# Lab notebook: a strand-led minibinder against an HsdR N-terminal domain

## The starting design and how it sits

The target is the N-terminal domain of a type I restriction enzyme HsdR protein from Rikenellaceae, possibly one domain of a longer chain. HsdR is the subunit that cuts DNA in type I restriction systems.

Target sequence: MNYPTLNFPSIQLRARRSVGGRTEVYDKVRAKWLVLTPEEWVRQHVVDFMLTQCGFLPQQIVEEYPVGINGMSQRADIVALDCNARPYVVVECKEPGVKICDDVLRQVVRYNSILGCEYIVITNGITTYGYHREGNSYTPIDAFPHQRA

The binder is a 92-residue minibinder.

Starting design: MSVTETFELPGGRTLDVTWDADEGQLVIEGDGIDDVEWIFSRESPDQLDVIVFLEVEEDDGTTYEYEAVLDFKVVDGELEVDSELTLLSTTV

Every structure and every binding outcome here is computed from modelled complexes of the two proteins; none is measured.

The binder meets the target mainly through its strand 4. Main-chain hydrogen bonds join binder Trp38 to target Ala15 and binder Phe40 to target Leu13. Around them, Glu37 rests against target Trp33, Trp38 covers Ala15 and Arg16, and Ile39 touches Gln12 and Arg14. Phe40 also contacts Leu13, Ala15 and the helix residue Trp41. Further along, Ser41 touches Gln12, Arg42 lies on Trp41 and hydrogen-bonds to the main chain of Tyr3, and Glu43 hydrogen-bonds to Ser10. Pro45, in the loop that follows, sits against Thr5.

## Position 23 and the Gln12 to Arg14 stretch

Trial 1 tests E23H + I39L. In the parent sequence, loop residue Glu23 only grazes target Met1, Asn2 and Tyr3, while Ile39 in strand 4 lies against Gln12 and Arg14.

The pair is expected to be a stronger binder and becomes the new parent sequence. His23 now forms a main-chain hydrogen bond with Asn2, and Leu39 keeps both of Ile39's contacts. Phe40 also reaches target Val25. The added bond may help, but the two replacements are not separated, so neither earns the credit alone.

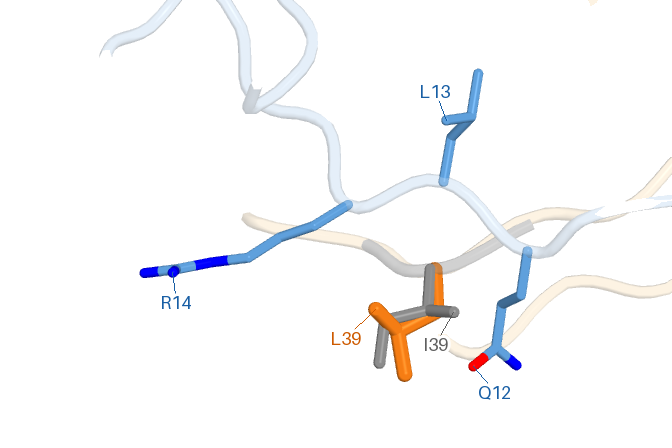
Binder I39L, old side chain in gray and new one in orange, beside target Gln12, Leu13 and Arg14 in blue. Here and below, any dashes link polar atoms that lie close in one sampled model; some don't hold up in repeat predictions, and the text doesn't count them.

## Strand 4, from Trp33 to Trp41 of the target

Trial 2 makes E37Y + W38E. In the parent, Glu37 forms a salt bridge with target Arg14 and touches Trp33. Its neighbor Trp38 shares main-chain hydrogen bonding with Ala15 and covers Ala15, Arg16 and Arg17.

The calculation strongly disfavors the pair, and the parent stays. The model settles on no reliable placement, so new contacts cannot be read. A likely reason is that Tyr37 cannot supply the negative charge that pairs with Arg14, though the share of each replacement is unknown.

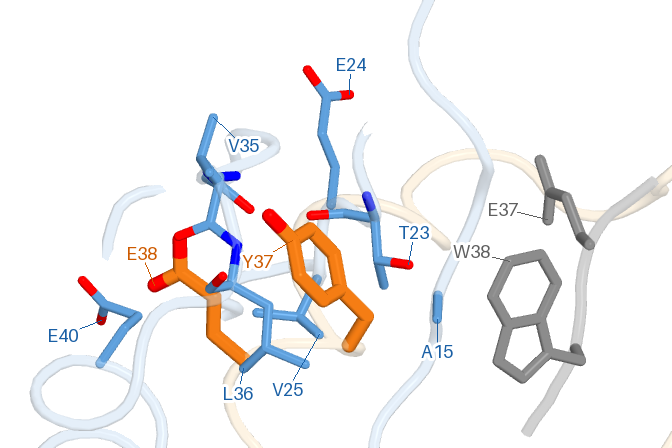
Binder W38E and E37Y, laid onto the earlier design's pose, near target Ala15, Thr23, Val25 and Leu36.

Trial 3 combines V36I + R42P. Val36 makes only slight contact with target Arg16 and Arg17. Arg42 hydrogen-bonds to the main chain of Tyr3 and lies against Trp41.

This version ranks far worse, and the parent is kept. Again no dependable pose emerges. Proline cannot make Arg42's side-chain hydrogen bond, which may contribute, but the pair leaves the cause open.

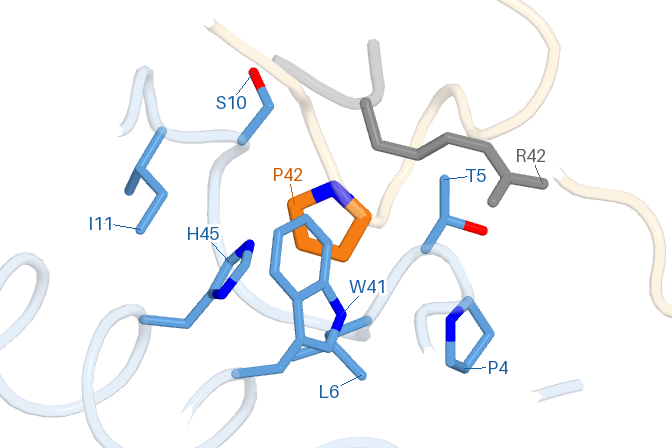
Binder R42P, laid onto the earlier design's pose, near target Pro4, Thr5, Ser10 and Trp41.

## The end of strand 4, near Thr5

Trial 4 is the single replacement S44L. Ser44, near the end of strand 4, just brushes target Thr5.

The variant is expected to be a weaker binder, so the parent remains. Leu44 still does no more than brush Thr5, while Trp38 picks up a contact with Thr23. These contacts do not explain the drop.

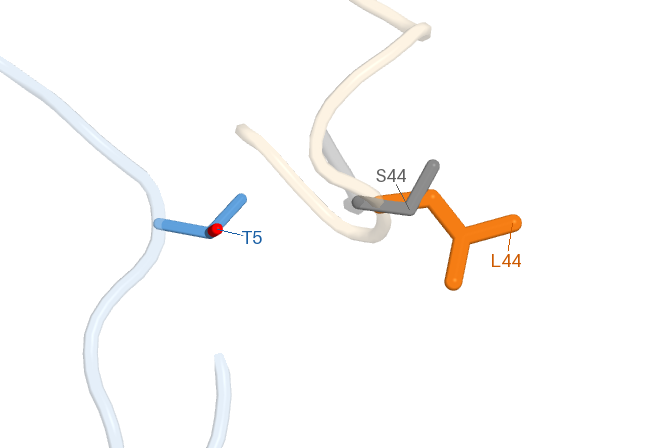
Binder S44L beside target Thr5.

Trial 5 brings E37K + P45E. Glu37 holds its salt bridge with Arg14 and its contact with Trp33; Pro45 sits against Thr5.

The result is a much worse ranking, with no change of parent. The interface is not confidently placed. Lys37 would put a positive charge where the parent has a negative one facing Arg14, and that repulsion is a plausible cause. The effect of Glu45 cannot be separated from it.

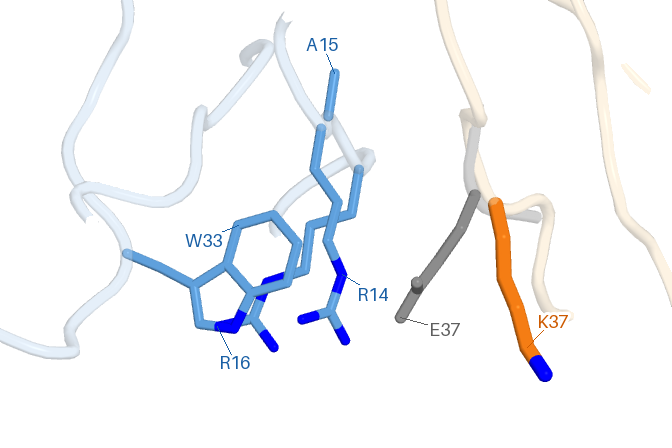
Binder E37K, laid onto the earlier design's pose, near target Arg14, Ala15, Arg16 and Trp33.

## Position 42, beside Trp41

Trial 6 tests R42P alone. The Arg42 it removes bonds to the main chain of Tyr3 and covers part of Trp41.

The calculation disfavors it, and the parent stands. Pro42 keeps the Trp41 contact but not the bond to Tyr3. Elsewhere, Trp38 gains Thr23 and Phe40 loses Val25. Losing a polar contact without a new one at this position may explain the result. The drop is smaller than in trial 3, which suggests that V36I adds to the harm there.

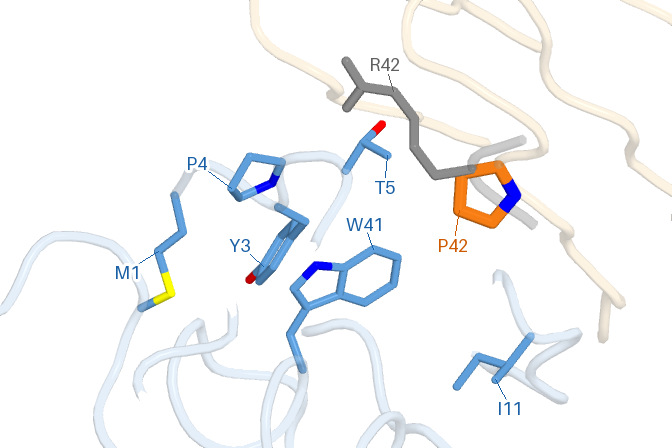
Binder R42P beside target Tyr3, Pro4, Thr5 and Trp41.

Trial 7 puts histidine at the same place, R42H, again replacing the side chain that links Tyr3 and Trp41.

The variant ranks worse and is set aside. His42 still lies on Trp41, but the bond to Tyr3 is gone, as are Phe40's contact with Val25 and Glu43's hydrogen bond to Ser10. The likely reason is this net loss of contacts, with nothing new to offset it.

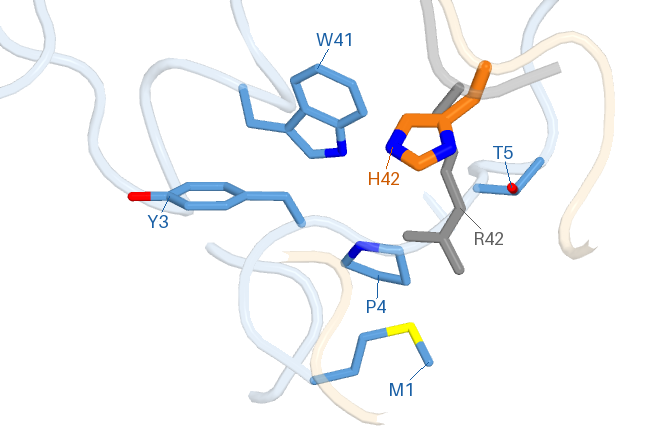
Binder R42H beside target Tyr3, Pro4, Thr5 and Trp41.

Trial 8 tries R42L. The starting point is unchanged: Arg42 bonds to the Tyr3 main chain and touches Trp41.

The replacement is favored by the calculation, and R42L joins E23H and I39L in the parent sequence. Leu42 gives up the bond to Tyr3 but contacts Pro4, Thr5 and Trp41 together. Ser41's contact with Gln12 weakens. A nonpolar side chain probably suits the Pro4 and Trp41 surfaces, and here it touches both.

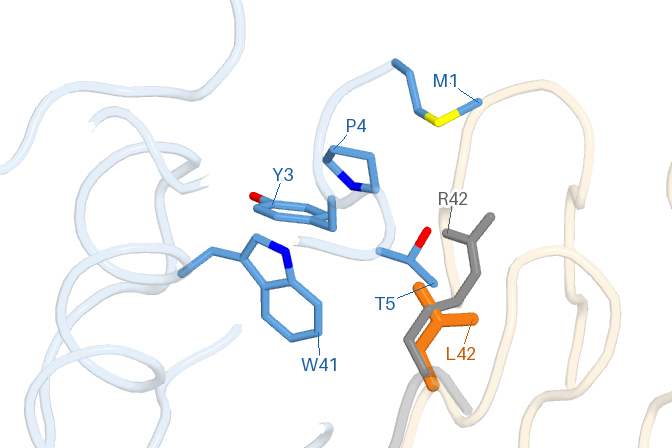
Binder R42L beside target Tyr3, Pro4, Thr5 and Trp41.

## Positions 40 to 42, between Leu13 and Thr5

Trial 9 makes F40Q. Phe40 joins main chains with Leu13, and its side chain touches Leu13, Ala15 and Trp41.

The variant is expected to be a far weaker binder, so Phe40 stays in the parent. No trustworthy pose is available for Gln40. Placing a polar side chain among mostly nonpolar neighbors is a probable cost.

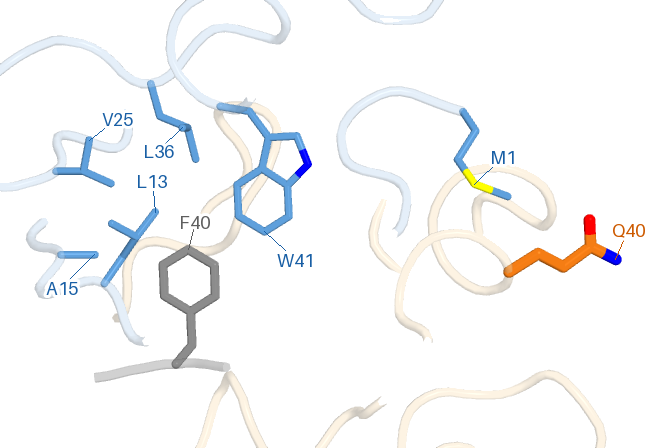
Binder F40Q, laid onto the earlier design's pose, near target Leu13, Ala15, Val25 and Trp41.

Trial 10 pairs S41A + L42F. Ser41 has slight contact with Ile11 and Gln12, and Leu42 touches Pro4, Thr5 and Trp41.

The ranking falls far, and the parent is unchanged. Ala41 sits against Gln12. Phe42 contacts Tyr3 and Trp41, and its main chain bonds to Ser10, but the Pro4 and Thr5 contacts disappear, along with Glu43's bond to Ser10. The larger ring may not fit as Leu42 does, though Ala41 could share the blame.

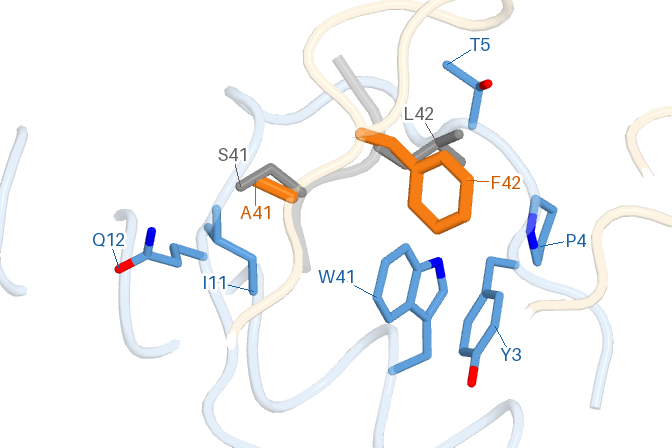
Binder L42F and S41A near target Tyr3, Pro4, Thr5, Gln12 and Trp41.

Trial 11 introduces S41H + P45W. Ser41 has its light touch on Ile11 and Gln12, and Pro45 rests on Thr5.

This pair is disfavored, and the parent holds. His41 gains a hydrogen bond to Ser10 and contacts Ser10, Ile11 and Gln12. Yet Trp45 only grazes Thr5, Leu42 loses Pro4, and Glu43 loses its bond to Ser10. The losses plausibly outweigh the gains, but the pair does not show which replacement causes them.

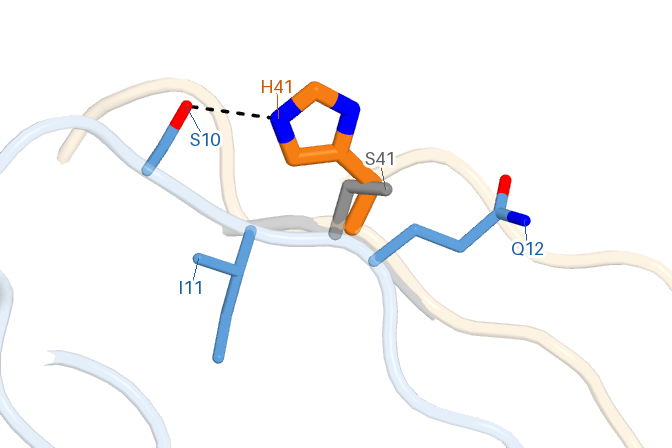
Binder S41H beside target Ser10, Ile11 and Gln12.

Trial 12 combines L42I + Q47T. Leu42 spans Pro4, Thr5 and Trp41; Gln47, in strand 5, has no steady contact with the target.

The calculation ranks the pair worse, leaving the parent in place. Ile42 retains Trp41 but loses Pro4 and Thr5, Thr47 remains without steady contact, and Ser41 firms up against Gln12. The branched side chain may reach less of the surface than leucine, although Q47T is not tested separately.

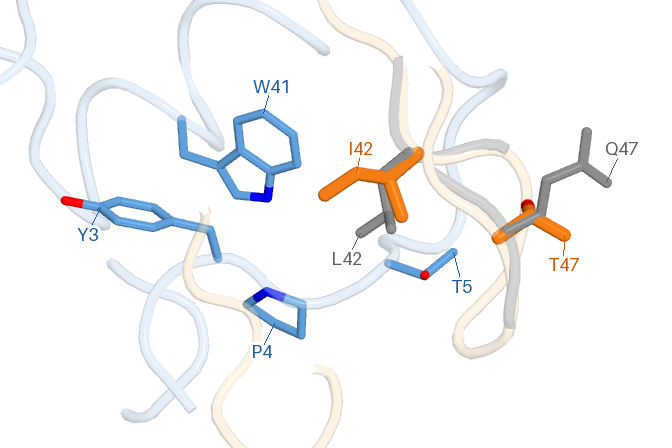
Binder L42I and Q47T, near target Tyr3, Pro4, Thr5 and Trp41.

## Along strand 4, from Glu37 to Pro45

Trial 13 makes E37A + P45T. Glu37 carries the salt bridge to Arg14 and the contact with Trp33, while Pro45 covers Thr5.

The variant ranks far worse, and the parent is retained. Its interface cannot be placed with confidence. Ala37 has no charge to pair with Arg14, a likely cost, but Thr45 may also matter.

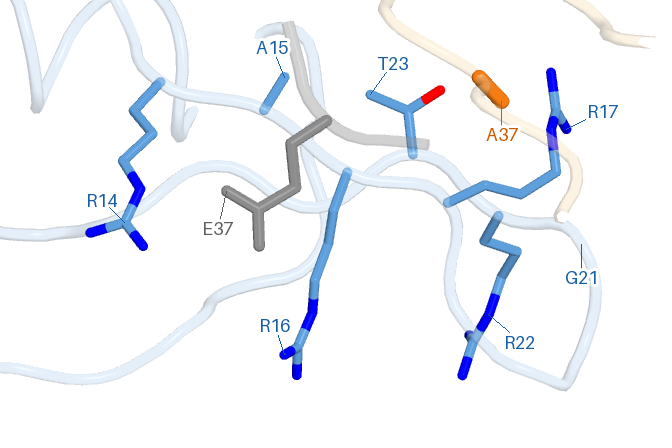
Binder E37A, laid onto the earlier design's pose, near target Arg14, Ala15, Arg16 and Thr23.

Trial 14 returns to position 40 with F40L. Phe40's side chain touches Leu13, Ala15 and Trp41, and its main chain bonds with Leu13.

The calculation disfavors the replacement strongly, and the parent keeps Phe40. The new arrangement is too uncertain to describe. Since leucine is also nonpolar, the result suggests that the size or aromatic character of Phe40 matters too.

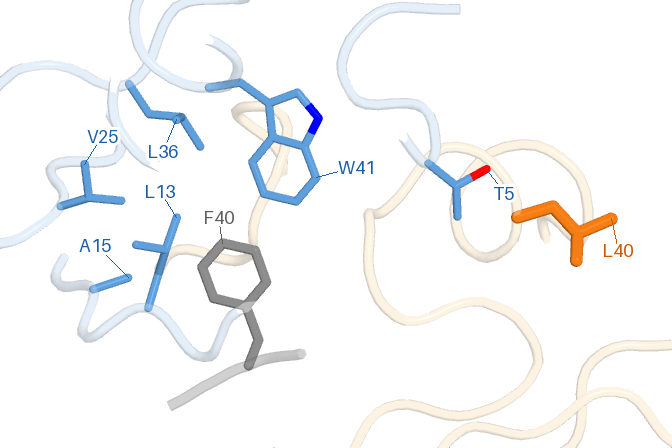
Binder F40L, laid onto the earlier design's pose, near target Leu13, Ala15, Val25 and Trp41.

Trial 15 makes L42Q, replacing the leucine that touches Pro4, Thr5 and Trp41.

A much weaker binder is predicted, and Leu42 remains. Gln42 hydrogen-bonds to Thr5 but no longer covers Pro4 or Trp41, while Ser41 contacts Gln12 more firmly. One polar bond probably does not repay the lost nonpolar contact.

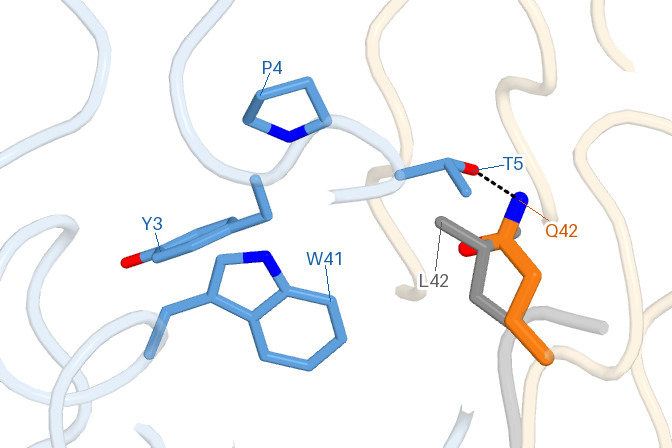
Binder L42Q beside target Tyr3, Pro4, Thr5 and Trp41.

Trial 16 tests the shorter amide, L42N, against the same three-residue contact.

It too ranks far worse, and the parent does not change. Asn42 also bonds to Thr5 and gives up the packing, and Ser41 again settles on Gln12. The same trade of nonpolar contact for one polar bond is the likely cause.

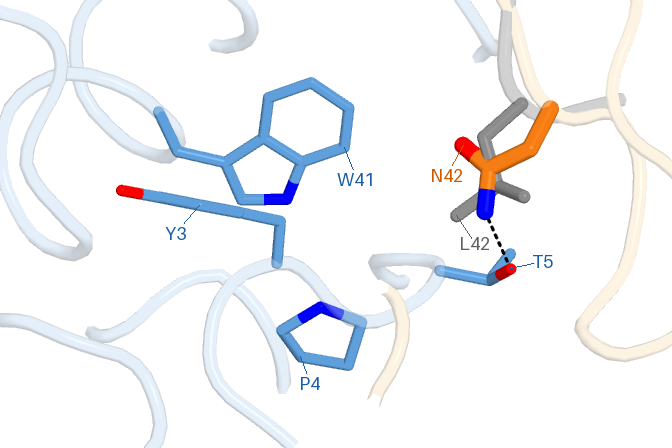
Binder L42N beside target Tyr3, Pro4, Thr5 and Trp41.

Trial 17 makes W38M. Trp38 bonds through its main chain with Ala15 and covers Ala15, Arg16 and Arg17.

The variant is expected to be a far weaker binder, so Trp38 stays. Met38 preserves the main-chain bond and the Ala15 contact but loses both arginines. The loss of the broad aromatic side chain is the probable reason.

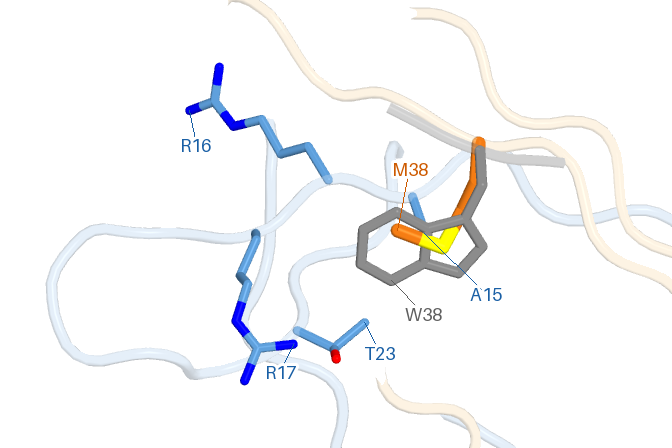
Binder W38M beside target Ala15, Arg16, Arg17 and Thr23.

## The best design and what this target wants from a binder

The overall best is the parent carrying E23H + I39L + R42L, which ranks far better than the starting design in the calculation.

Final design: MSVTETFELPGGRTLDVTWDADHGQLVIEGDGIDDVEWLFSLESPDQLDVIVFLEVEEDDGTTYEYEAVLDFKVVDGELEVDSELTLLSTTV

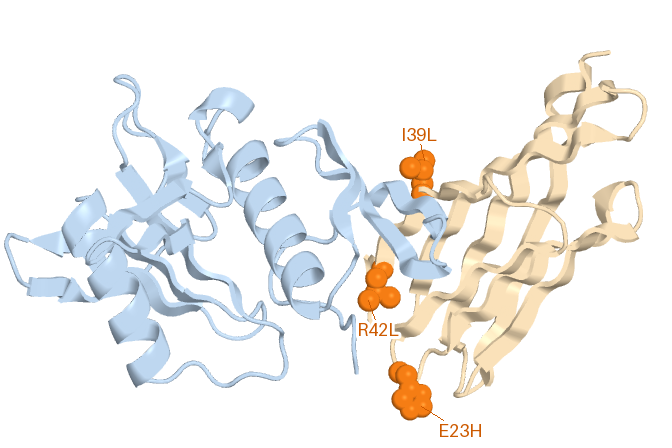
The whole final complex, target in pale blue and binder in pale orange, with the side chains that differ from the start as orange spheres.

The predictions favor a binder whose strand 4 lies along target Leu13 to Arg17, with aromatic side chains at two positions. Trp38 covers Ala15, Arg16 and Arg17, and methionine there is strongly disfavored even with the main-chain bond intact. Phe40 sits among Leu13, Ala15 and Trp41, where neither glutamine nor leucine replaces it well.

Position 42 calls for a nonpolar side chain that touches Pro4, Thr5 and Trp41 together. Leucine does this best among those tried. Proline and histidine rank below the original arginine, and glutamine and asparagine fall far below leucine. Isoleucine and phenylalanine also do worse, but each is tested alongside another replacement.

At position 37, a negative charge facing Arg14 looks valuable: tyrosine, lysine and alanine all accompany large drops, though never alone. Pro45 against Thr5 is worth keeping by default, since every version without it ranks worse, again only in pairs. Leucine at position 44 is best avoided, for reasons the contacts do not show. Leu39 and His23 belong to a favored pair whose separate effects remain unknown.

The broader lesson is that a new hydrogen bond is not enough by itself. Gln42, Asn42 and the pair containing His41 all gain one and still rank worse, so the predictions favor checking which existing contacts a replacement gives up.